# Building a Helical Binder for a TfoX/Sxy Family Protein

The target is a TfoX/Sxy family protein from Actinomycetota, and the binder is a helical minibinder of 83 residues. The site poses a mixed chemical problem. Its strands and loops expose greasy side chains, including Met28, Phe29, Met35 and Met73, which favor nonpolar partners. Charged residues are set among them: Arg24, Arg53, Lys74 and Arg77 are positive, Glu38 and Asp81 negative. A binder must cover the greasy patches while answering each charge with a suitable partner.

All the structures and outcomes below are computed, not measured: each effect was read from a predicted complex and judged at the binding interface. Whether any of these designs binds in reality is unknown.

Target sequence: MTAQTPQEALARRIRRVLAGRQTREVSMFGGLSFMVDESLAVAARRDGSLLVRVDPAERDEVMQRPGAGPALMKSGRAMGDGWLAVAPDAVVDDDAVGFWVDVGLAARPQ

Starting design: SVERARRAYRQLLDLIERFIEDMPEGDKAAALERARELAEELEDEGLRQLFLDIAAEVVELPSRDRRRIARQMIDGAFADLPQ

In silico complex, binder last:
């Protein structure tokens, strides 16, 4: 393990979880967003938190998990019920990241 | 008030499209000034601030990503609106 930022560590975990999919990485939301089929699924923020796109029907259930909370714009304004954020200490392993990436992937239009 | 939310959604989609088409390339300050002018068409302060937050992200994006990301931000903000 080399010294790296929390964002870089999270991004590496996201890349592992998304291995084998066609993805694109775009700088936005104060971090690095992962596009899957040209739809944003998750983003690794600079502070090591994970921004997650969420189906509002699943939001209340998944918000019960440790570290989940409302997603905020840089301005501090809520991003709305289609988004959530997961605290850095709740996304430190591949299993946790895998769960949240699956949440973000399921939120995309079918 | 589902109808009010649907009007707000349509207004934001229209306004974002006009912003992306009209924004000056290569001058973020001028683009954000244009966004502030467009935001005045929205009477609701919350909608104005949402539009401005989206515009602030859009000006940082490559042109190919602007419409898609702006649409996803609006869709997420209105995620509980019935279609």
């Amino acid at each position: 393990m080399t010294a790296q930022t929390p964002q870089e560590a999270l991004a590496r975990r996201i890349r592992r979880v998304l291995a084998g999919r066609q993805t694109r990485e775009v700088s936005m939301f104060g971090g690095l967003s992962f596009m899957v089929d040209e739809s944003l699924a998750v983003a690794a923020r600079r502070d090591g938190s994970l921004l997650v796109r969420v189906d509002p029907a699943e939001r209340d259930e998944v918000m019960q998990r440790p570290g989940a909370g409302p997603a905020l714009m840089k301005s501090g304004r809520a991003m709305g019920d289609g988004w959530l954020a997961v605290a850095p200490d709740a996304v430190v392993d591949d299993d946790a990241v895998g769960f949240w990436v699956d949440v973000g992937l399921a939120a995309r239009p079918q | 008030s589902v109808e009010r939310a649907r009007r707000a959604y349509r207004q934001l989609l229209d306004l974002i499209e006009r912003f992306i088409e009209d924004m000056p390339e290569g001058d973020k300050a001028a683009a954000l000034e244009r966004a502030r002018e467009l935001a005045e068409e929205l009477e609701d302060e919350g909608l104005r601030q949402l539009f401005l937050d989206i515009a602030a992200e859009v000006v940082e994006l490559p042109s190919r990503d602007r419409r898609r990301i702006a649409r996803q931000m609006i869709d997420g903000a209105f995620a509980d609106l019935p279609q």

Each mutant was built on the best design so far, which at the outset was the starting design.

## 1. I69P and A77G

Both mutations fell in helix 4 of the binder. Ile69 sat against target residues Met28 and Met35, while Ala77 made only slight contact with Met79, Gly80 and Trp83. I69P put proline in place of the greasy side chain, and A77G removed the small methyl group of alanine.

The double mutant was predicted to bind the target far less tightly than the best design so far, so neither mutation was kept. The model settled on no reliable placement for either new residue. Proline and glycine both tend to destabilize helices, which may be the cause, though the two effects cannot be separated.

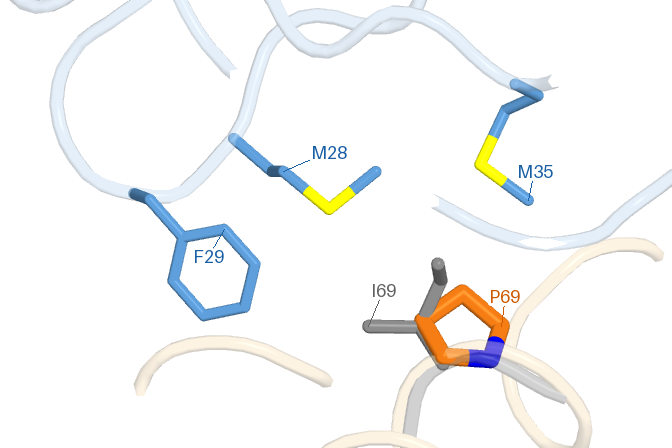
Close-up of I69P near target residues Met28, Phe29 and Met35, with the old side chain in gray, the new one in orange and the target's residues in blue, the mutant being laid onto the earlier design's pose. Each close-up shows one of several predicted models, with close polar atoms joined by dashes; the discussion ignores those that don't recur across predictions.

## 2. D65Y and A77F

Asp65, in helix 4, formed a salt bridge with the target's Arg24 but also lay near Glu38, a like charge. D65Y replaced it with a large aromatic residue. A77F did the same to the small Ala77, which had only slight contacts.

Placed in the best design so far, the pair was predicted to shift binding favorably, and both mutations were carried forward. Tyr65 lay against Val26, Met28 and Met35 and hydrogen-bonded to Glu38; Phe77 reached Met73, Arg77, Met79 and Gly80. Elsewhere, the binder's Glu57 moved its hydrogen bond from the backbone of Phe29 to that of Lys74. The likely gain was greater nonpolar contact, with one repulsion removed, but the credit is shared.

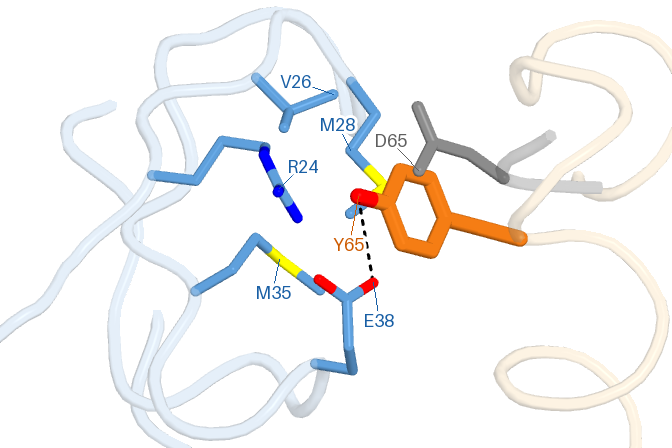
Close-up of D65Y near target residues Arg24, Val26, Met28, Met35 and Glu38.

## 3. E57Y and Y65N

Glu57, in helix 3, touched the target's Met73 and Lys74 and hydrogen-bonded to the backbone of Lys74. E57Y exchanged its negative charge for an aromatic ring. Y65N replaced the newly acquired Tyr65, with its contacts to Val26, Met28, Met35 and Glu38, by a smaller polar residue.

Together the mutations were predicted to compromise affinity severely, and the best design so far was unchanged. Neither new side chain could be placed with confidence. One plausible reason is that the mutant gave up both a negative charge beside Lys74 and an aromatic ring beside the methionines.

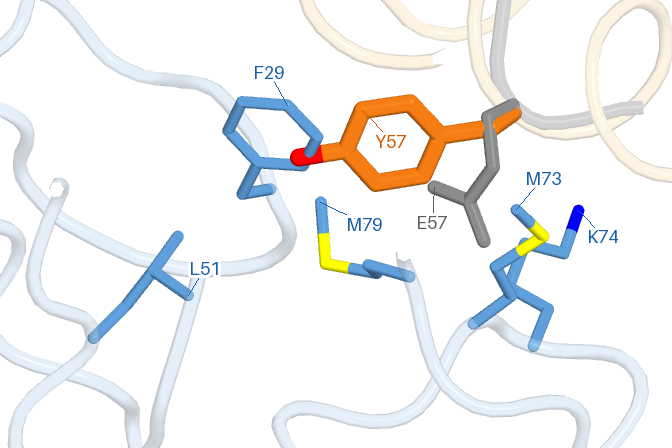
Close-up of E57Y near target residues Phe29, Leu51, Met73, Lys74 and Met79, with the mutant laid onto the earlier design's pose.

## 4. L61F and R68H

Leu61, in the loop between helices 3 and 4, rested on the target's Met28 and Phe29. L61F kept the position greasy but made it larger and aromatic. Arg68, in helix 4, touched Glu38 and hydrogen-bonded to its backbone; R68H substituted a shorter, less strongly charged side chain.

Predicted binding strength for this mutant seemed far lower than for the best design so far, which therefore stood. No trustworthy position emerged for Phe61 or His68, so the contacts do not explain the result, and the blame cannot be assigned to either mutation.

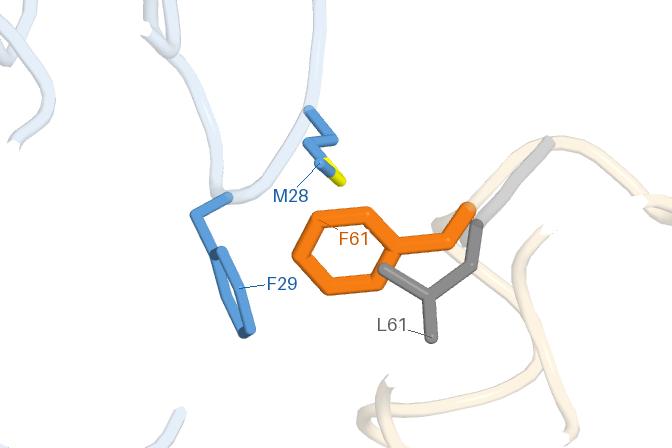
Close-up of L61F near target residues Met28 and Phe29, with the mutant laid onto the earlier design's pose.

## 5. E57M and A79S

E57M replaced Glu57, the partner of Met73 and Lys74, with an uncharged, flexible, greasy residue. A79S, in the loop near the binder's end, added a hydroxyl group to a small residue that touched the target's Pro56.

This mutant was predicted to bind the target far less tightly than the best design so far, and it was set aside. Met57 now lay against Phe29 and had lost its contacts with Met73 and Lys74. Ser79 kept Pro56 and gained a hydrogen bond to Asp81. That gain did not rescue the mutant, perhaps because an uncharged residue cannot answer the positive charge of Lys74.

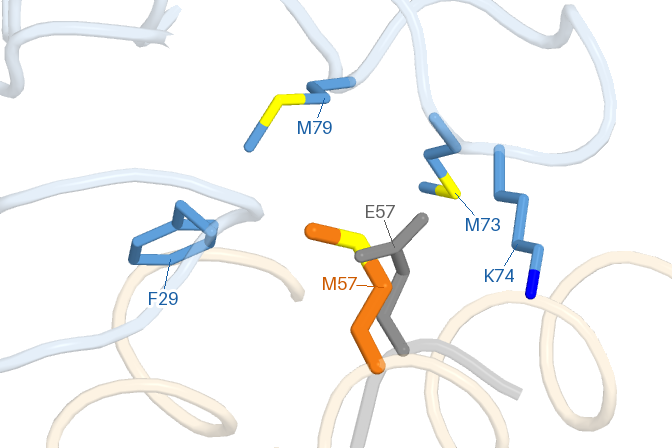
Close-up of E57M near target residues Phe29, Met73, Lys74 and Met79.

## 6. D53E and F77A

Asp53, in helix 3, had a salt bridge with the target's Arg77 and both touched and hydrogen-bonded to Ser75. D53E kept the charge but lengthened the side chain. F77A cut Phe77, which covered Met73, Arg77, Met79 and Gly80, back to alanine.

Placing this pair in the best design so far was predicted to shift binding strongly in the unfavorable direction, and neither mutation was kept. Neither residue had a dependable modelled position. The loss of the aromatic surface at position 77 may have contributed, but the longer acid at 53 was changed at the same time.

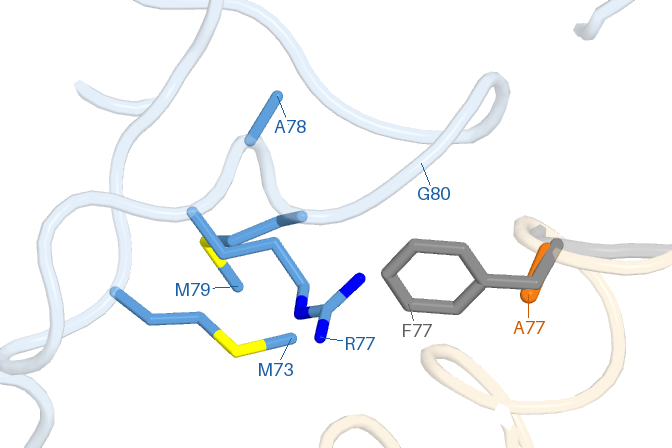
Close-up of F77A near target residues Met73, Arg77, Ala78, Met79 and Gly80, with the mutant laid onto the earlier design's pose.

## 7. E57P and F77V

E57P placed proline in helix 3, in place of the glutamate that held the backbone of Lys74. F77V replaced the aromatic ring over Met73, Arg77, Met79 and Gly80 with a smaller, branched, greasy side chain.

The two mutations were predicted to compromise affinity by a wide margin, leaving the best design so far as it was. The model gave no reliable contacts for Pro57 or Val77. Proline's poor fit within a helix is a likely contributor, though the mutant does not isolate it.

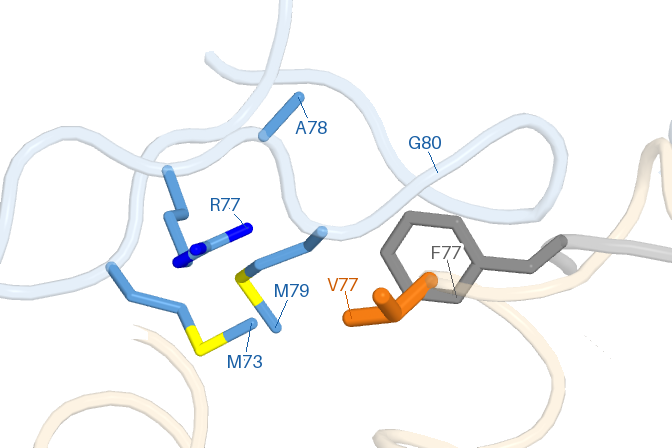
Close-up of F77V near target residues Met73, Arg77, Ala78, Met79 and Gly80.

## 8. L50F and D53F

Both mutations brought phenylalanine into helix 3. Leu50 had rested against the target's Arg77. Asp53 had supplied the salt bridge to Arg77 and the hydrogen bond to Ser75.

Predicted binding strength seemed far lower than for the best design so far, which was retained. The binder also adopted a different pose. In it, Phe50 touched Met28, Leu40, Leu51 and Trp83, while Phe53 touched Met73 and Met79. The mutant had thus gained many nonpolar contacts, yet Phe53 could not replace the charge pairing with Arg77, a probable part of the loss.

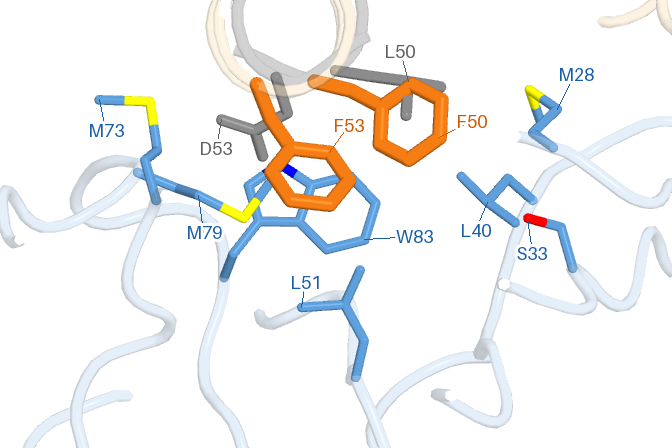
Close-up of D53F and L50F near target residues Met28, Ser33, Leu40, Leu51, Met73, Met79 and Trp83, with the old binder laid onto the new pose.

## 9. P62A and Q72Y

Pro62, in the loop before helix 4, touched the target's Met28, and P62A trimmed it to a smaller residue. Gln72, in helix 4, touched and hydrogen-bonded to Arg53; Q72Y put a bulky aromatic residue there.

The mutant was predicted to bind the target much less tightly than the best design so far, and both mutations were dropped. No confident arrangement was found for either residue. Tyrosine's bulk may have suited the place of glutamine poorly, but the simultaneous change at Pro62 leaves this open.

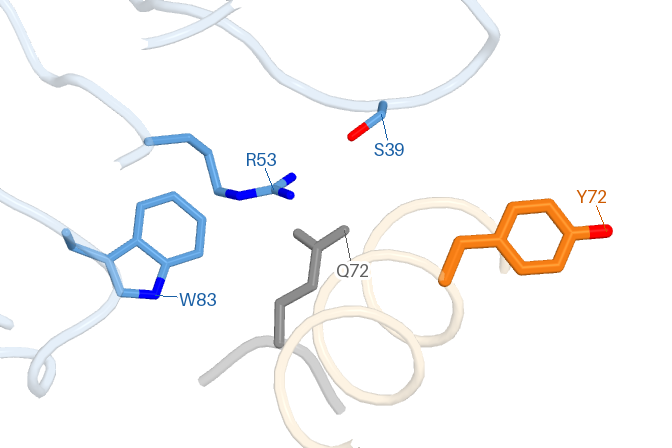
Close-up of Q72Y near target residues Ser39, Arg53 and Trp83, with the mutant laid onto the earlier design's pose.

## 10. E57S and R68M

E57S shortened Glu57 to a small neutral residue, putting its contacts with Met73 and Lys74 at stake. R68M replaced Arg68, which touched Glu38 and hydrogen-bonded to its backbone, with a greasy side chain of similar length.

In the best design so far, these mutations were predicted to shift binding unfavorably, by a plain margin, and were not kept. Ser57 held no steady contact with the target. Met68 still touched Glu38 and reached Ser39, but without the hydrogen bond. A likely reason is that neither replacement could supply the charge of the residue it displaced.

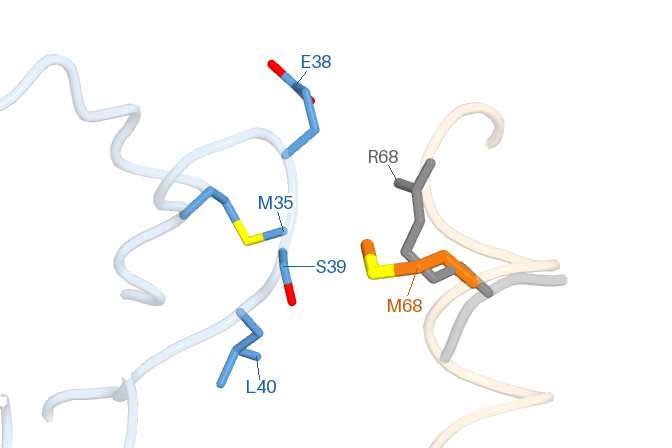
Close-up of R68M near target residues Met35, Glu38, Ser39 and Leu40.

## 11. E60D and D80K

Glu60, in helix 3, formed a salt bridge with the target's Lys74; E60D kept the charge on a shorter side chain. Asp80, in the loop near the binder's end, lay close to the target's Asp81, a like charge, and D80K reversed its sign.

The pair was predicted to boost affinity, and both mutations were carried forward. Asp60 preserved the salt bridge to Lys74, and Lys80 formed a new one with Asp81. The backbone of the binder's Ala56 also gained a hydrogen bond to Lys74. Turning a repulsion into an attraction at position 80 is the likeliest benefit, though E60D was not tested apart from it.

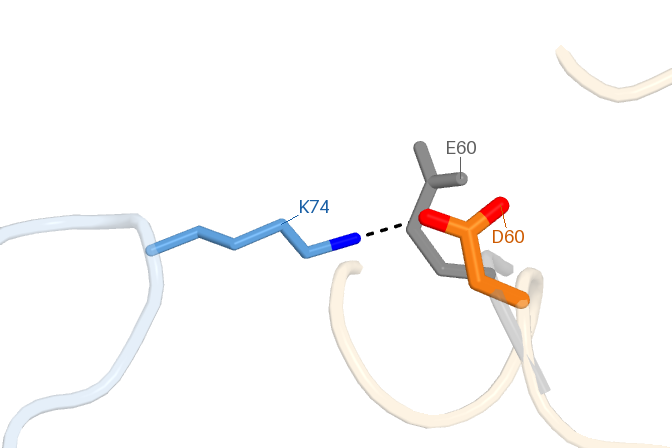
Close-up of E60D near target residue Lys74.

## 12. A56L and R64E

Ala56, in helix 3, made its hydrogen bond to Lys74 through its backbone, and A56L enlarged its side chain. Arg64, in helix 4, formed a salt bridge with the target's Glu38 but lay near Arg24, a like charge; R64E reversed its sign.

Predicted binding strength seemed level with that of the best design so far, which remained in place. Leu56 touched Lys74 but lost the backbone hydrogen bond. Glu64 paired with Arg24 instead of Glu38. One salt bridge had replaced another, which may be why little changed overall.

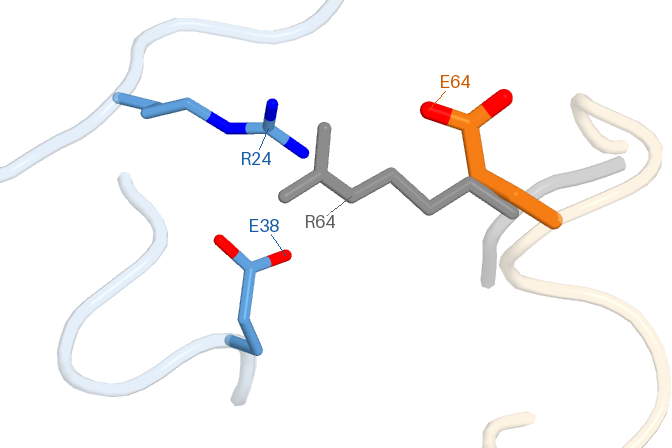
Close-up of R64E near target residues Arg24 and Glu38.

## 13. D53A and E57D

D53A removed the acid that paired with Arg77, hydrogen-bonded to Ser75 and touched Met73. E57D shortened the neighboring acid, which touched Met73 and Lys74, without removing its charge.

This mutant was predicted to bind the target far less tightly than the best design so far, and it was rejected. Ala53 retained only the contact with Met73. Asp57 kept Met73 and the hydrogen bond to the backbone of Lys74, but not its other contact with that lysine. The more conspicuous loss was at position 53, where alanine has no charge to offer Arg77, but the mutations were not separated.

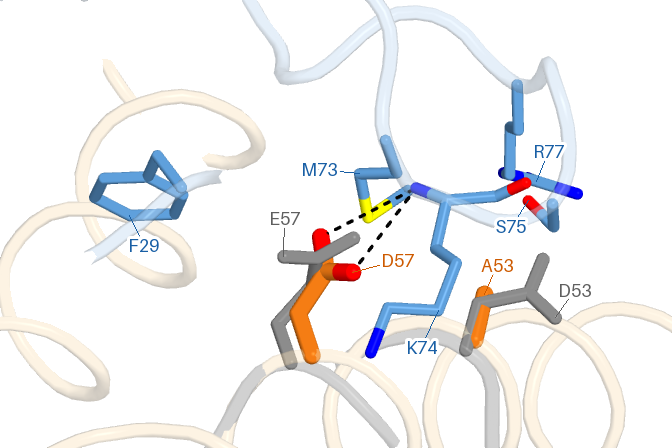
Close-up of E57D and D53A near target residues Phe29, Met73, Lys74, Ser75 and Arg77.

## 14. D53S and D60E

D53S exchanged the same aspartate for a small, polar but uncharged residue. D60E restored the longer acid at position 60, where Asp60 held a salt bridge with Lys74.

Placed in the best design so far, the two were predicted to shift binding heavily against the complex, and neither was kept. The model placed neither residue with confidence. Serine cannot form a salt bridge with Arg77, which may account for part of the loss.

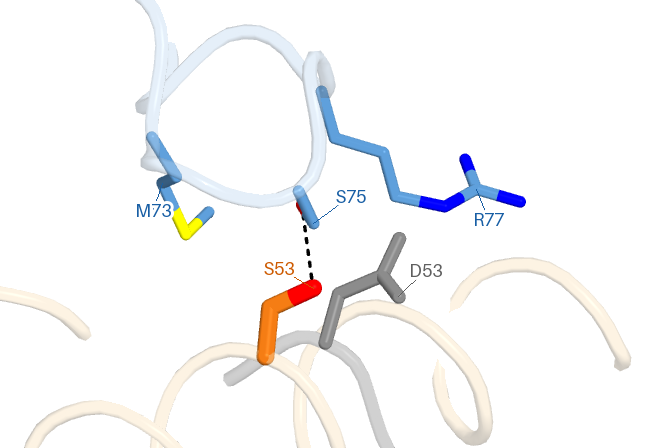
Close-up of D53S near target residues Met73, Ser75 and Arg77.

## 15. D60E and L61I

D60E was tried again, now with L61I, a change of shape between two greasy residues. Asp60 paired with Lys74, and Leu61 lay against Met28 and Phe29.

The mutations were predicted to spare affinity, and the best design so far was left unchanged. Glu60 kept the salt bridge, while Ile61 kept Met28 but lost Phe29. Gln72 regained a hydrogen bond to Arg53, and the binder's Met73 lost contact with the target's Met73. The near-neutral result is plausible because both mutations conserved the chemical character of their positions.

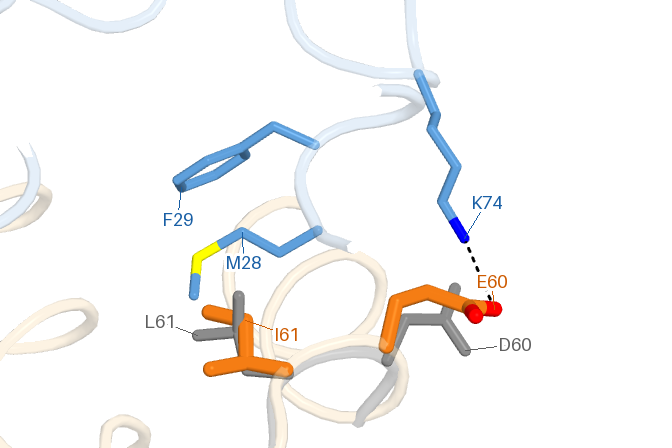
Close-up of L61I and D60E near target residues Met28, Phe29 and Lys74.

## 16. Y65D and F77P

Y65D restored the original acid in place of Tyr65, which touched Val26, Met28, Met35 and Glu38 and hydrogen-bonded to Glu38. F77P put proline in helix 4, where Phe77 covered Met73, Arg77, Ala78, Met79 and Gly80.

Predicted binding strength seemed far lower than for the best design so far, which was kept. Neither new residue had a reliable position. Losing two aromatic rings from a largely greasy surface is a reasonable explanation, though proline's effect on the helix may be mixed in with it.

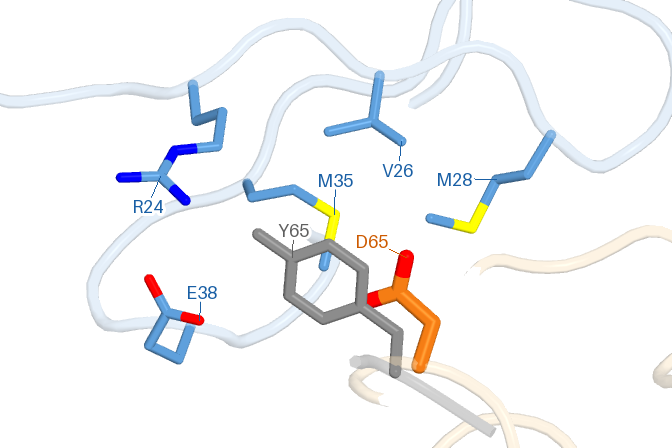
Close-up of Y65D near target residues Arg24, Val26, Met28, Met35 and Glu38, with the mutant laid onto the earlier design's pose.

## 17. L61F and F77Q

L61F returned, again enlarging the greasy residue over Met28 and Phe29. F77Q replaced the aromatic ring at position 77, with its broad contacts from Met73 to Gly80, by a polar, uncharged side chain.

The mutant was predicted to bind the target more tightly than the best design so far, and both mutations were carried forward. Phe61 held Met28 and Phe29. Gln77 gave up the contacts of the ring but hydrogen-bonded to the backbone of Ala78 and Met79. Some contacts elsewhere were lost, including that of Asp53 with Met73. Glutamine's ability to hydrogen-bond to exposed backbone may explain the gain, but Phe61 could equally have contributed.

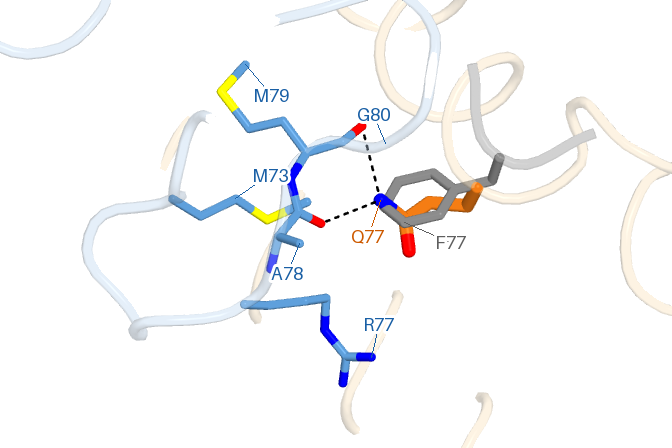
Close-up of F77Q near target residues Met73, Arg77, Ala78, Met79 and Gly80.

## 18. F61L and Q72E

F61L returned position 61 to leucine, opposite Met28 and Phe29. Q72E gave a negative charge to the residue that touched and hydrogen-bonded to Arg53.

In the best design so far, the pair was predicted to leave binding about where it was, and neither mutation was adopted. Leu61 kept both of its contacts, and Glu72 exchanged the hydrogen bond for a salt bridge with Arg53. Both positions had kept a suitable partner for the target, which probably explains the small effect.

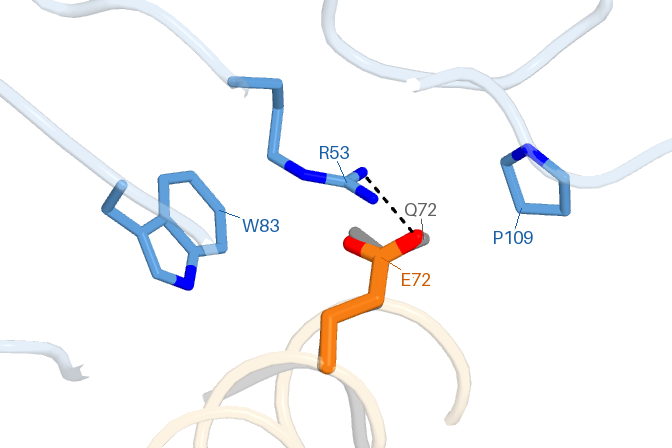
Close-up of Q72E near target residues Arg53, Trp83 and Pro109.

## The best design

The best design overall was the mutant carrying L61F and F77Q, built upon D65Y, E60D and D80K. Its predicted binding was far better than that of the starting design, and its modelled interface was confident.

Final design: SVERARRAYRQLLDLIERFIEDMPEGDKAAALERARELAEELEDEGLRQLFLDIAAEVVDFPSRYRRRIARQMIDGQFAKLPQ

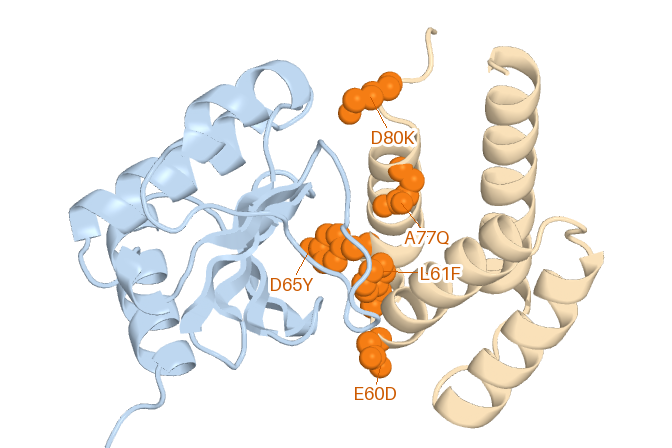
The whole final complex, with the target in pale blue, the binder in pale orange and the side chains that differ from the starting design shown as orange spheres.

## What this target wants from a binder

The predictions favor acids on helix 3. Asp53 faces Arg77 and Ser75, and every mutant that altered it, even to glutamate, fared far worse. Glu57 serves Met73 and Lys74, and all its replacements also accompanied losses. Since each of these mutants carried a second mutation, the case is consistent rather than proven. Position 60 needs a negative charge for Lys74, and aspartate and glutamate both appear to serve.

Over Met28 and Phe29, position 61 wants a greasy side chain: leucine, isoleucine and phenylalanine all appeared in mutants that held or improved predicted binding. Tyrosine is favored at position 65, where it combines aromatic surface with polar contact to the target's charged residues. Arg68 is worth keeping for the backbone of Glu38, and position 72 should offer Arg53 a hydrogen bond or a negative charge.

Near the end of helix 4, position 77 accepted either a broad aromatic ring or a glutamine that reaches the backbone of Ala78 and Met79; smaller greasy residues there came with large losses, always in company. Position 80 favors a positive charge opposite Asp81.

The predictions advise against proline within the helices, against neutral residues facing Arg77 or Lys74, and against like charges set side by side. They also caution that added greasy contact does not by itself repay a lost charge pair.